A Helical Minibinder for an Anaerobacillus DUF4268 Domain-Containing Protein

The surface covered by the binder lay across a helical segment and neighboring strands and loops of the target, a DUF4268 domain-containing protein from Anaerobacillus. It was largely hydrophobic, with several charged residues alongside. All structures and effects on binding described here, however reasonable, were computed rather than measured.

Target sequence: MFDPTIYENLKVVIEGEIYDRDLCGKIAIIDRQDCVNLATMSRYYSIAFQSLDSSPLYYATLRLEADSSDLYGEILEKEDEHGCNLILFIKGPLKDITNNPAIIQQKLEQLWEDRPTIEQQISFDWSKDDNKKYYLTTRMNFDRKINEDQISDFPQIIDLLLRSLHIVEDVNGE

Starting binder sequence: MSQEEKDRRLLAALRAAARFGEEGERRILELGDPERQGRAFARLHRYLAFMLRVAIRAYEEAS

This is the structural model for those sequences.
Amino acid sequence: MFDPTIYENLKVVIEGEIYDRDLCGKIAIIDRQDCVNLATMSRYYSIAFQSLDSSPLYYATLRLEADSSDLYGEILEKEDEHGCNLILFIKGPLKDITNNPAIIQQKLEQLWEDRPTIEQQISFDWSKDDNKKYYLTTRMNFDRKINEDQISDFPQIIDLLLRSLHIVEDVNGE
Amino acid sequence: MSQEEKDRRLLAALRAAARFGEEGERRILELGDPERQGRAFARLHRYLAFMLRVAIRAYEEAS
Repeated sequence: MFDPTIYENLKVVIEGEIYDRDLCGKIAIIDRQDCVNLATMSRYYSIAFQSLDSSPLYYATLRLEADSSDLYGEILEKEDEHGCNLILFIKGPLKDITNNPAIIQQKLEQLWEDRPTIEQQISFDWSKDDNKKYYLTTRMNFDRKINEDQISDFPQIIDLLLRSLHIVEDVNGE
Repeated sequence: MSQEEKDRRLLAALRAAARFGEEGERRILELGDPERQGRAFARLHRYLAFMLRVAIRAYEEAS
């Protein structure tokens, strides 16, 4: 049997919490990835979902990463801090590129009590037409390693991520 | 995908797994505690097997 790892244990809990919300009709899961990068000996898991109470153009992603130093720390049973990086994303269209990012930033910083670093990336697809449609990716990074000690935090993190998704949609949707 | 590119990707994965195993062994031998070493080698072997299964699956699916 494959030995449990911090990554595997966190993945199972995150999946269960998100599946529970899918089963009760709050969200719809739209993508899952579980990838190994053999060149760097690293691994990531991501799960993306939409709110069933809002536009399907907006979706959230939870990403869990382990690098090679985390894997070695676990293999050796090191007592130092090792674990996973947790990164959250919110993606969707952006209507007012001048004003909405600042409003979104302030509202999300307040919701999360400044715990994660919040970065926003604006993009658009080039076309011959002058009609540019902008897309916003909001990235939240907690800038610390997490392990099984944070398992009890995931229900709140997922609920706050869902609230964050609605905030971004509301600011852009008016 | 060409057979040449499939072979290159598989060889790169095997080299990466070999490096991971060699570095892992080096670190395990520094522990100095046979019981910890035994558990660590078991984990290293399981990770290597997992990585090899991933590489084999990717090779087989690239036809």

The binder comprised 63 residues and met the target with two helices. From helix 1, Phe20 rested against target Met41, Tyr72 and Ile75, while Arg27 and Ile28 covered target Leu76. From helix 2, Ala40, Arg43, Leu44 and Tyr47 gathered around target Ile75, and several arginines engaged target Glu77. Each design was made from, and compared with, the best sequence found up to that point, termed the parent sequence. All substitutions were in the binder.

1. A40L was predicted to weaken binding. Ala40, in helix 2 of the binder, had sat directly against target Ile75, and with leucine in its place the complex could not be modelled reliably. The larger side chain probably did not fit where the two proteins approached so closely.

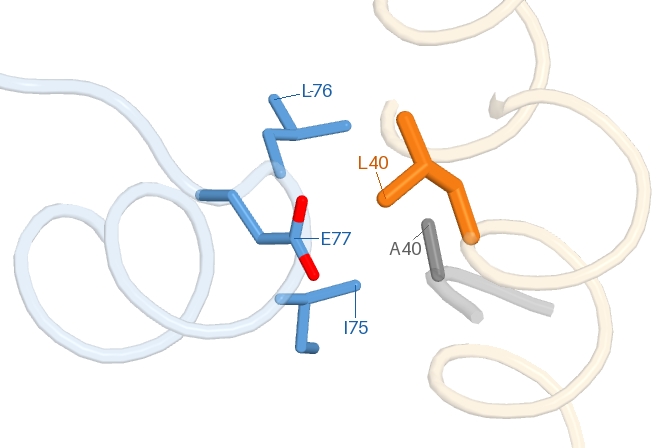
A40L beside target Ile75, Leu76 and Glu77, with the old side chain in gray, the new one in orange and target residues in blue. These views use one predicted model apiece and draw its polar contacts as dashes; only those that persist from model to model count as bonds in the text.

2. With A17I, the modelled interface improved greatly. Alanine at this helix 1 position had only grazed target Met41, whereas isoleucine packed against it. The branched hydrocarbon side chain presumably filled a gap and buried more of the nonpolar methionine. This design became the parent sequence.

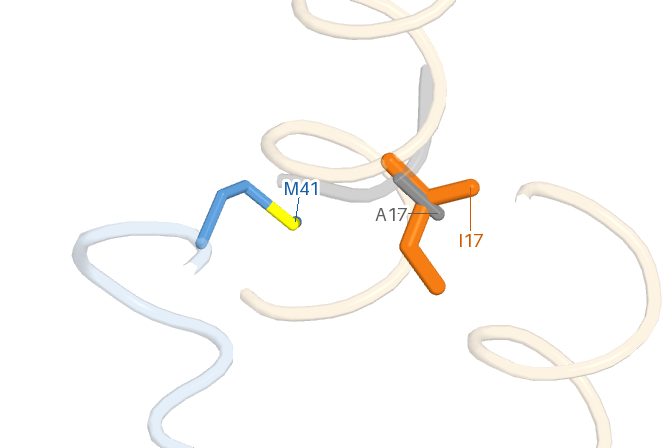
A17I and target Met41.

3. A16Y was computed to be unfavorable. Binder Ala16, in helix 1, had scarcely reached target Leu38 and Met41, while tyrosine lay against target Val36, Met41 and Arg43. Other contacts formed too, but binder Tyr47 lost target Leu71, and binder Met51 lost target Leu38 and Met41. The ring appeared to have shifted the binder at the expense of existing hydrophobic packing.

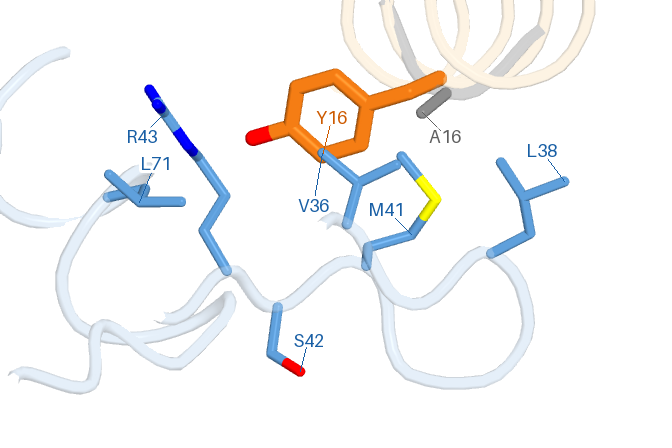
A16Y among target Val36, Leu38, Met41 and Arg43, with the old binder superimposed on the new pose.

4. L31K+R43M was predicted to be strongly deleterious. In the binder's loop, lysine retained the contact of Leu31 with target Leu76 and added a hydrogen bond to its backbone. In helix 2, methionine still met target Ile75 but, being uncharged, could not replace the salt bridge from binder Arg43 to target Glu77. That loss may have contributed, although the two substitutions were not separated.

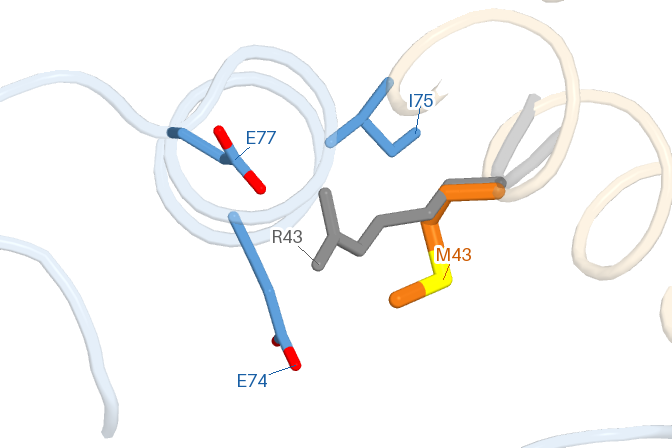
R43M near target Glu74, Ile75 and Glu77.

5. With R36I+A55W, both in helix 2, the modelled interface deteriorated. Binder Arg36 had donated hydrogen bonds to the backbone of target Leu76 and Glu77, which an isoleucine side chain cannot do. Tryptophan engaged target Leu38 more fully than alanine had, but binder Met51 lost that same residue. The new packing seemed insufficient to offset these losses.

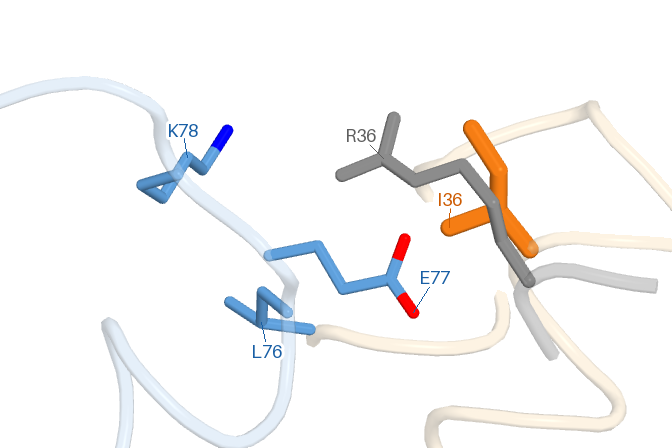
R36I alongside target Leu76, Glu77 and Lys78.

6. A16M was predicted to be neutral. Like alanine, methionine made only glancing contact with target Leu38 and Met41, and it also brushed target Ala39. Binder Phe50 gained target Arg43 as binder Met51 lost target Leu38. The flexible side chain was apparently accommodated without adding much, and the parent sequence was retained.

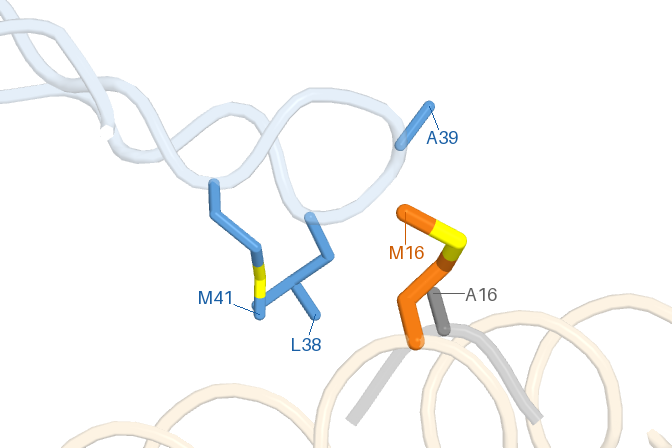
A16M with target Leu38, Ala39 and Met41.

7. F50I was predicted to weaken binding substantially. Phe50, in binder helix 2, had lain against target Met1, Phe2 and Val36. Isoleucine found no lasting contact, and binder Val54 also parted from target Leu38. Hydrophobicity alone thus seemed inadequate here, where the reach and flat face of the ring probably mattered.

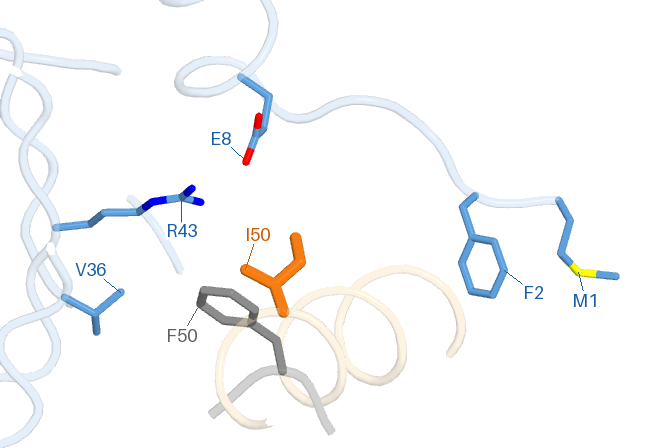
F50I and the target residues around it, including Met1, Phe2 and Val36.

8. Y47T left the predicted binding essentially unchanged. Tyrosine at this helix 2 position had contacted target Leu71 and Ile75, and the much smaller threonine kept only Ile75. The ring and its contact with target Leu71 therefore appeared dispensable in this background. The substitution was not carried forward.

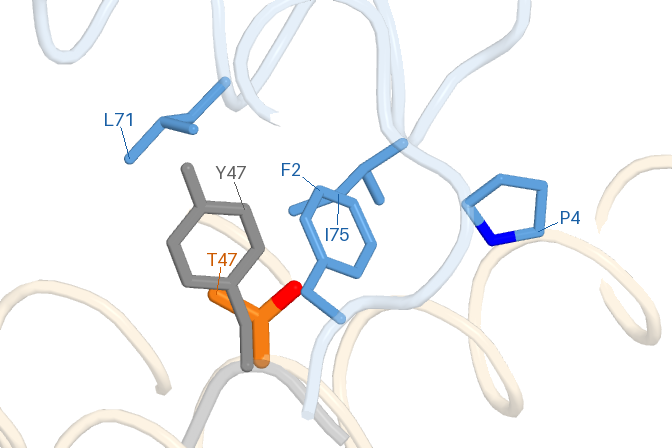
Y47T with target Phe2, Pro4, Leu71 and Ile75.

9. Y47M+F50E was computed to be highly unfavorable. Methionine, like threonine before it, kept target Ile75 and gave up Leu71, while glutamate held none of the contacts of binder Phe50. Binder Ile28 and Val54 also lost packing, and binder Phe20 a backbone hydrogen bond. Given the two preceding designs, the likelier cause was F50E, which offered a charge to a nonpolar patch.

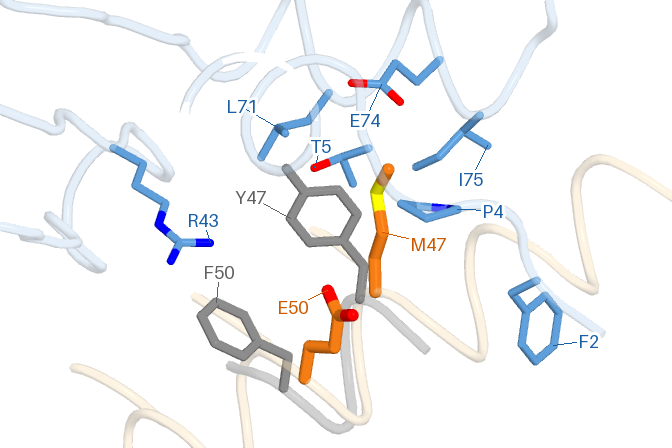
Y47M+F50E, with target residues including Phe2, Arg43, Leu71 and Ile75.

10. For A16L+F20I, the predicted effect was severely deleterious. Binder Ala16 had made little contact, but Phe20, one turn along helix 1, had spanned target Met41, Leu71, Tyr72 and Ile75. No dependable binding mode emerged, so the new contacts could not be assessed. Removal of this central ring was a plausible cause, though leucine may have contributed.

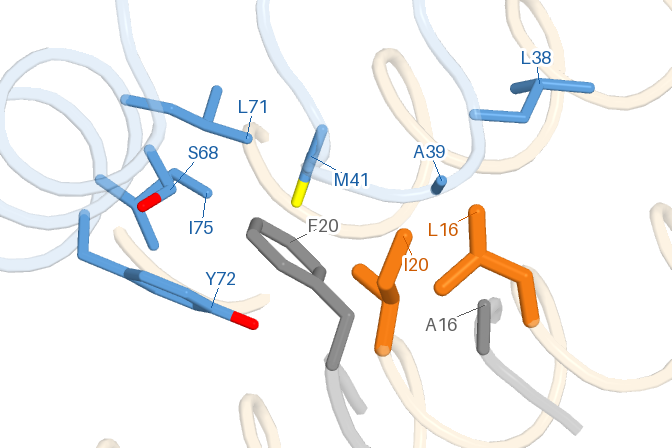
A16L+F20I near target Leu38, Met41, Leu71, Tyr72 and Ile75.

11. R27A+V54A caused the modelled interface to deteriorate. Shortening Arg27 in binder helix 1 preserved contact with target Leu76 but removed that with Tyr72, and shortening Val54 in helix 2 left it barely within reach of target Leu38. Binder Leu31 also lost target Leu76. Both truncations probably uncovered nonpolar surface, and neither could be singled out.

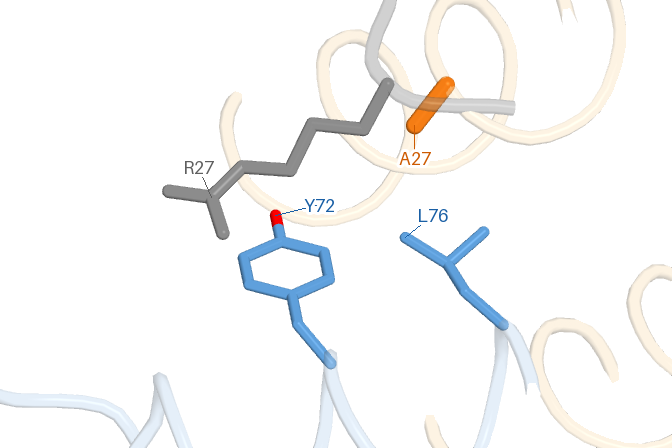
R27A beside target Tyr72 and Leu76.

12. F20L was predicted to weaken binding. Leucine maintained packing with target Met41 and Tyr72, but the contacts with target Leu71 and Ile75 disappeared, as did the backbone hydrogen bond to Tyr72. The smaller aliphatic group seemed to fill only part of the site that phenylalanine had occupied.

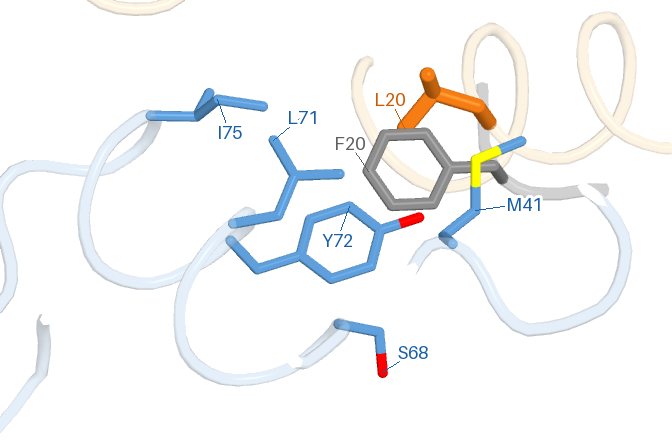
F20L among target Met41, Leu71, Tyr72 and Ile75.

13. A16W+L31V was computed to be unfavorable. Unlike alanine, tryptophan lay against target Val36, Leu38, Met41 and Leu71 and hydrogen-bonded to the target backbone at Asn37 and Ser42. However, binder Tyr47 lost target Leu71 and Ile75, and binder Met51 lost target Leu38. As with A16Y, a large ring may have displaced helix 2, but the loop valine also largely withdrew from target Leu76, leaving the cause uncertain.

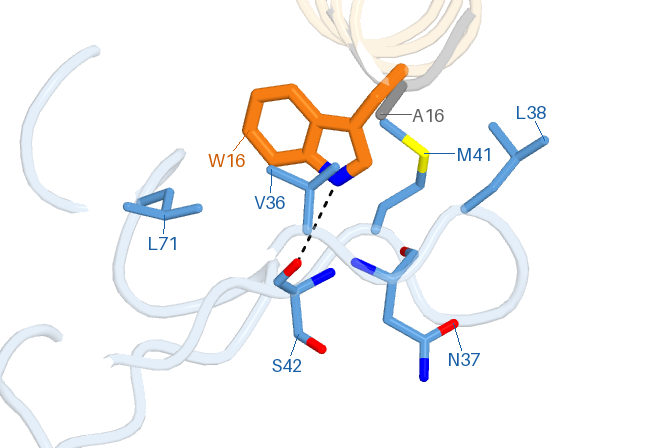
A16W with target Val36, Asn37, Leu38, Met41, Ser42 and Leu71, the old binder being overlaid on the new pose.

14. With I17A+I56V, the modelled interface deteriorated sharply. Restoring alanine at binder position 17 reduced the packing on target Met41 to a marginal contact, while neither residue at position 56, in helix 2, engaged the target consistently. The result mirrored design 2 and pointed to the loss of Ile17 as the main cause.

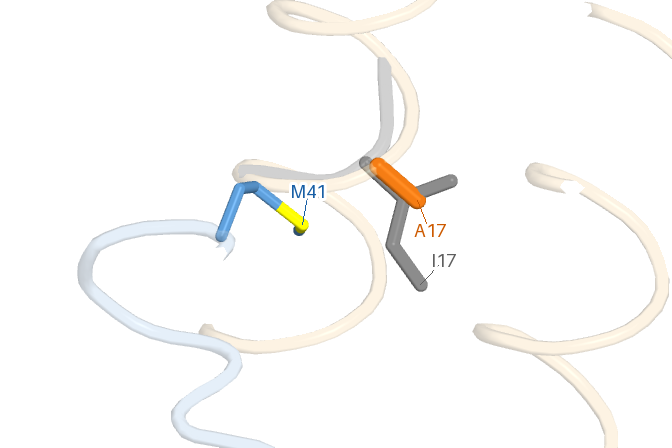
I17A and target Met41.

15. A16S+G38A was predicted to be beneficial. Serine formed a hydrogen bond to the backbone of target Leu38, a residue that alanine had only skimmed, and did so with little added bulk. Binder position 38 made no persistent target contact before or after, although replacing glycine with alanine may have stabilized helix 2. Either change could have been responsible, and both entered the parent sequence.

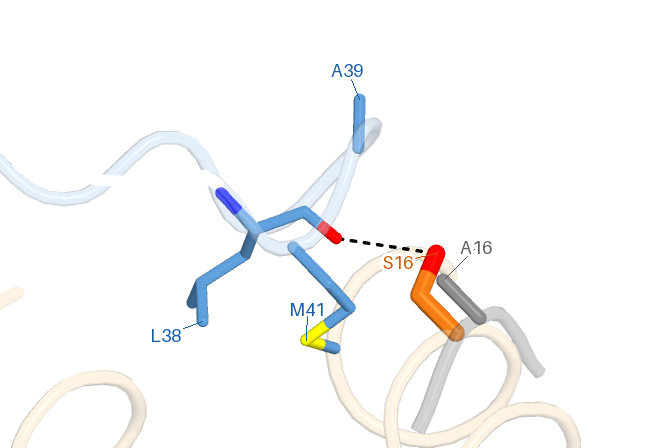
A16S with target Leu38, Ala39 and Met41.

16. R43F was predicted to be deleterious. In the new parent sequence, binder Arg43 rested on target Ile75, and phenylalanine extended this contact to target Pro4, Thr5 and Glu74. Meanwhile, binder Arg36 lost its hydrogen bond to the backbone of target Glu77, and binder Tyr47 lost both a hydrogen bond to target Glu74 and packing on Ile75. The ring apparently cost its neighbors more than it contributed.

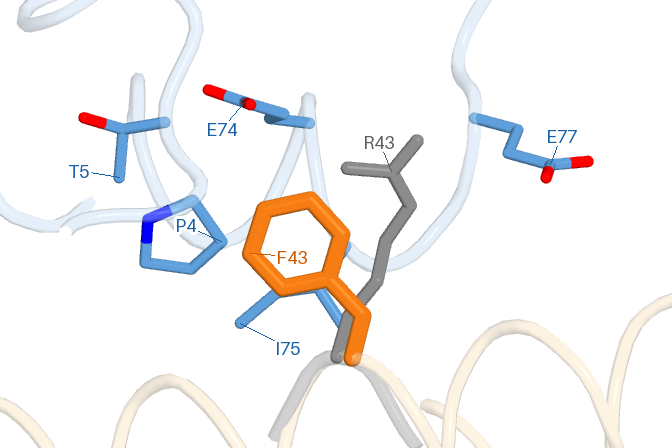
R43F near target Pro4, Thr5, Glu74, Ile75 and Glu77.

17. E23P was predicted to weaken binding markedly. Glu23, in binder helix 1, had lain against target Tyr72. Proline hardly reached that ring, and binder Arg27 lost its contact with it as well. Because proline lacks the amide hydrogen used in helical hydrogen bonding, local distortion probably compounded the loss of the longer side chain.

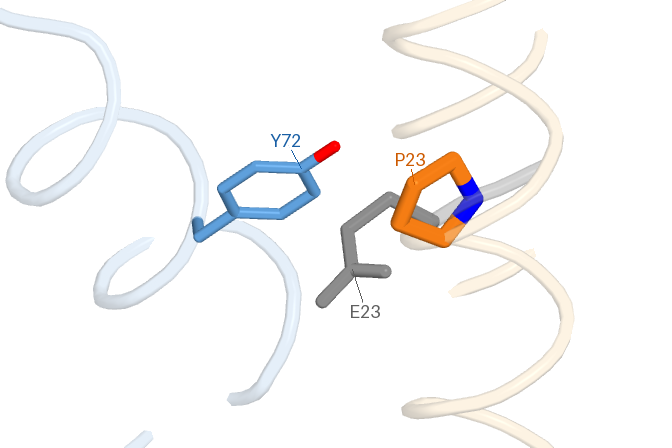
E23P beside target Tyr72.

18. M51F was predicted to strengthen binding. Methionine at this helix 2 position had contacted target Leu38 and Met41, and phenylalanine kept both while adding target Val36 and Leu71. The broad, rigid ring presumably covered this hydrophobic patch more completely, outweighing a lost hydrogen bond from binder Arg36 to the backbone of target Glu77. The substitution was adopted into the parent sequence.

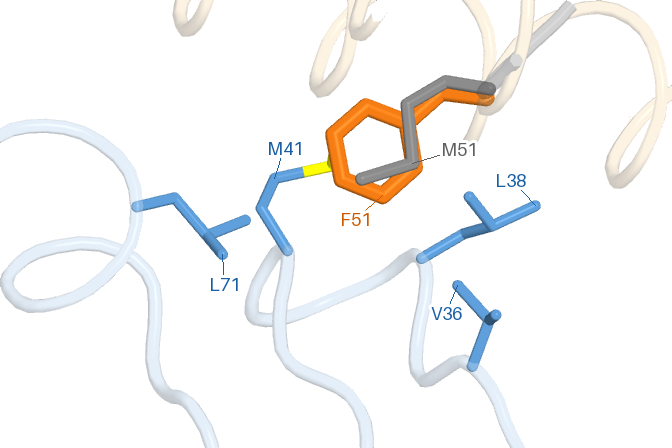
M51F among target Val36, Leu38, Met41 and Leu71.

19. F20K+R43K was computed to be very unfavorable. Binder Lys20 kept target Met41 and the backbone hydrogen bond to Tyr72 but lost the ring's packing on target Leu71, Tyr72 and Ile75, and binder Ile17 separated from target Met41. Binder Lys43 behaved much like arginine, preserving contact with target Ile75 and a salt bridge to Glu77. A charge in the hydrophobic site at position 20 was therefore the more probable cause.

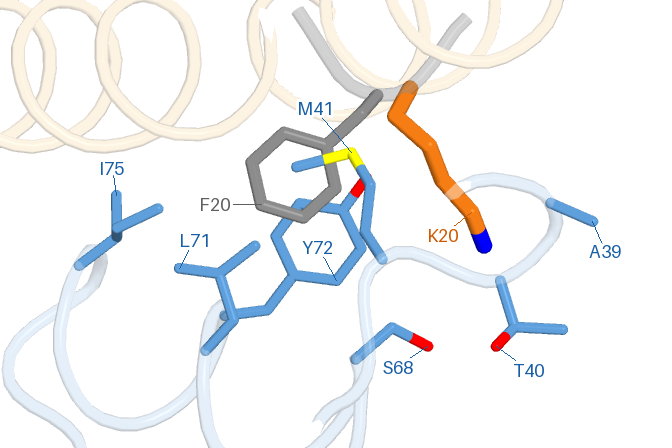
F20K with target residues including Met41, Leu71, Tyr72 and Ile75.

The best sequence overall was that of design 18, which carried A16S+A17I+G38A+M51F. Its interface was modelled with confidence and was computed to be far more favorable than that of the starting binder.

Final binder sequence: MSQEEKDRRLLAALRSIARFGEEGERRILELGDPERQARAFARLHRYLAFFLRVAIRAYEEAS

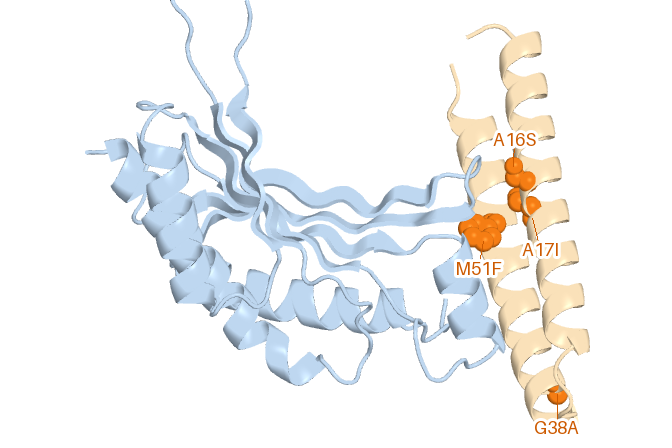
The final complex, with the target in pale blue, the binder in pale orange and side chains that differ from the start as orange spheres.

Taken together, the predictions favored hydrophobic coverage of target Val36, Leu38, Met41, Leu71, Tyr72 and Ile75. On the binder, this rested on isoleucine at position 17 and phenylalanine at positions 20, 50 and 51, where the aromatic ring outperformed each nonaromatic alternative tested alone. Designs that placed a charge at position 20 or 50 fared much worse, whereas position 47 tolerated the exchange of its ring for threonine.

Elsewhere on the binder, the models preferred alanine at position 40, close against target Ile75, and serine at 16 in combination with alanine at 38. Position 16 accepted methionine, but designs with large rings there fared worse despite their added contacts. Near target Leu76 and Glu77, the predictions favored keeping binder Leu31 for packing and Arg36 and Arg43 for polar interactions, and they likewise favored Arg27 and Val54 over alanines, although most of this evidence came from paired substitutions. They disfavored proline at position 23 within helix 1, and bulk that gained its own contacts by displacing those of its neighbors.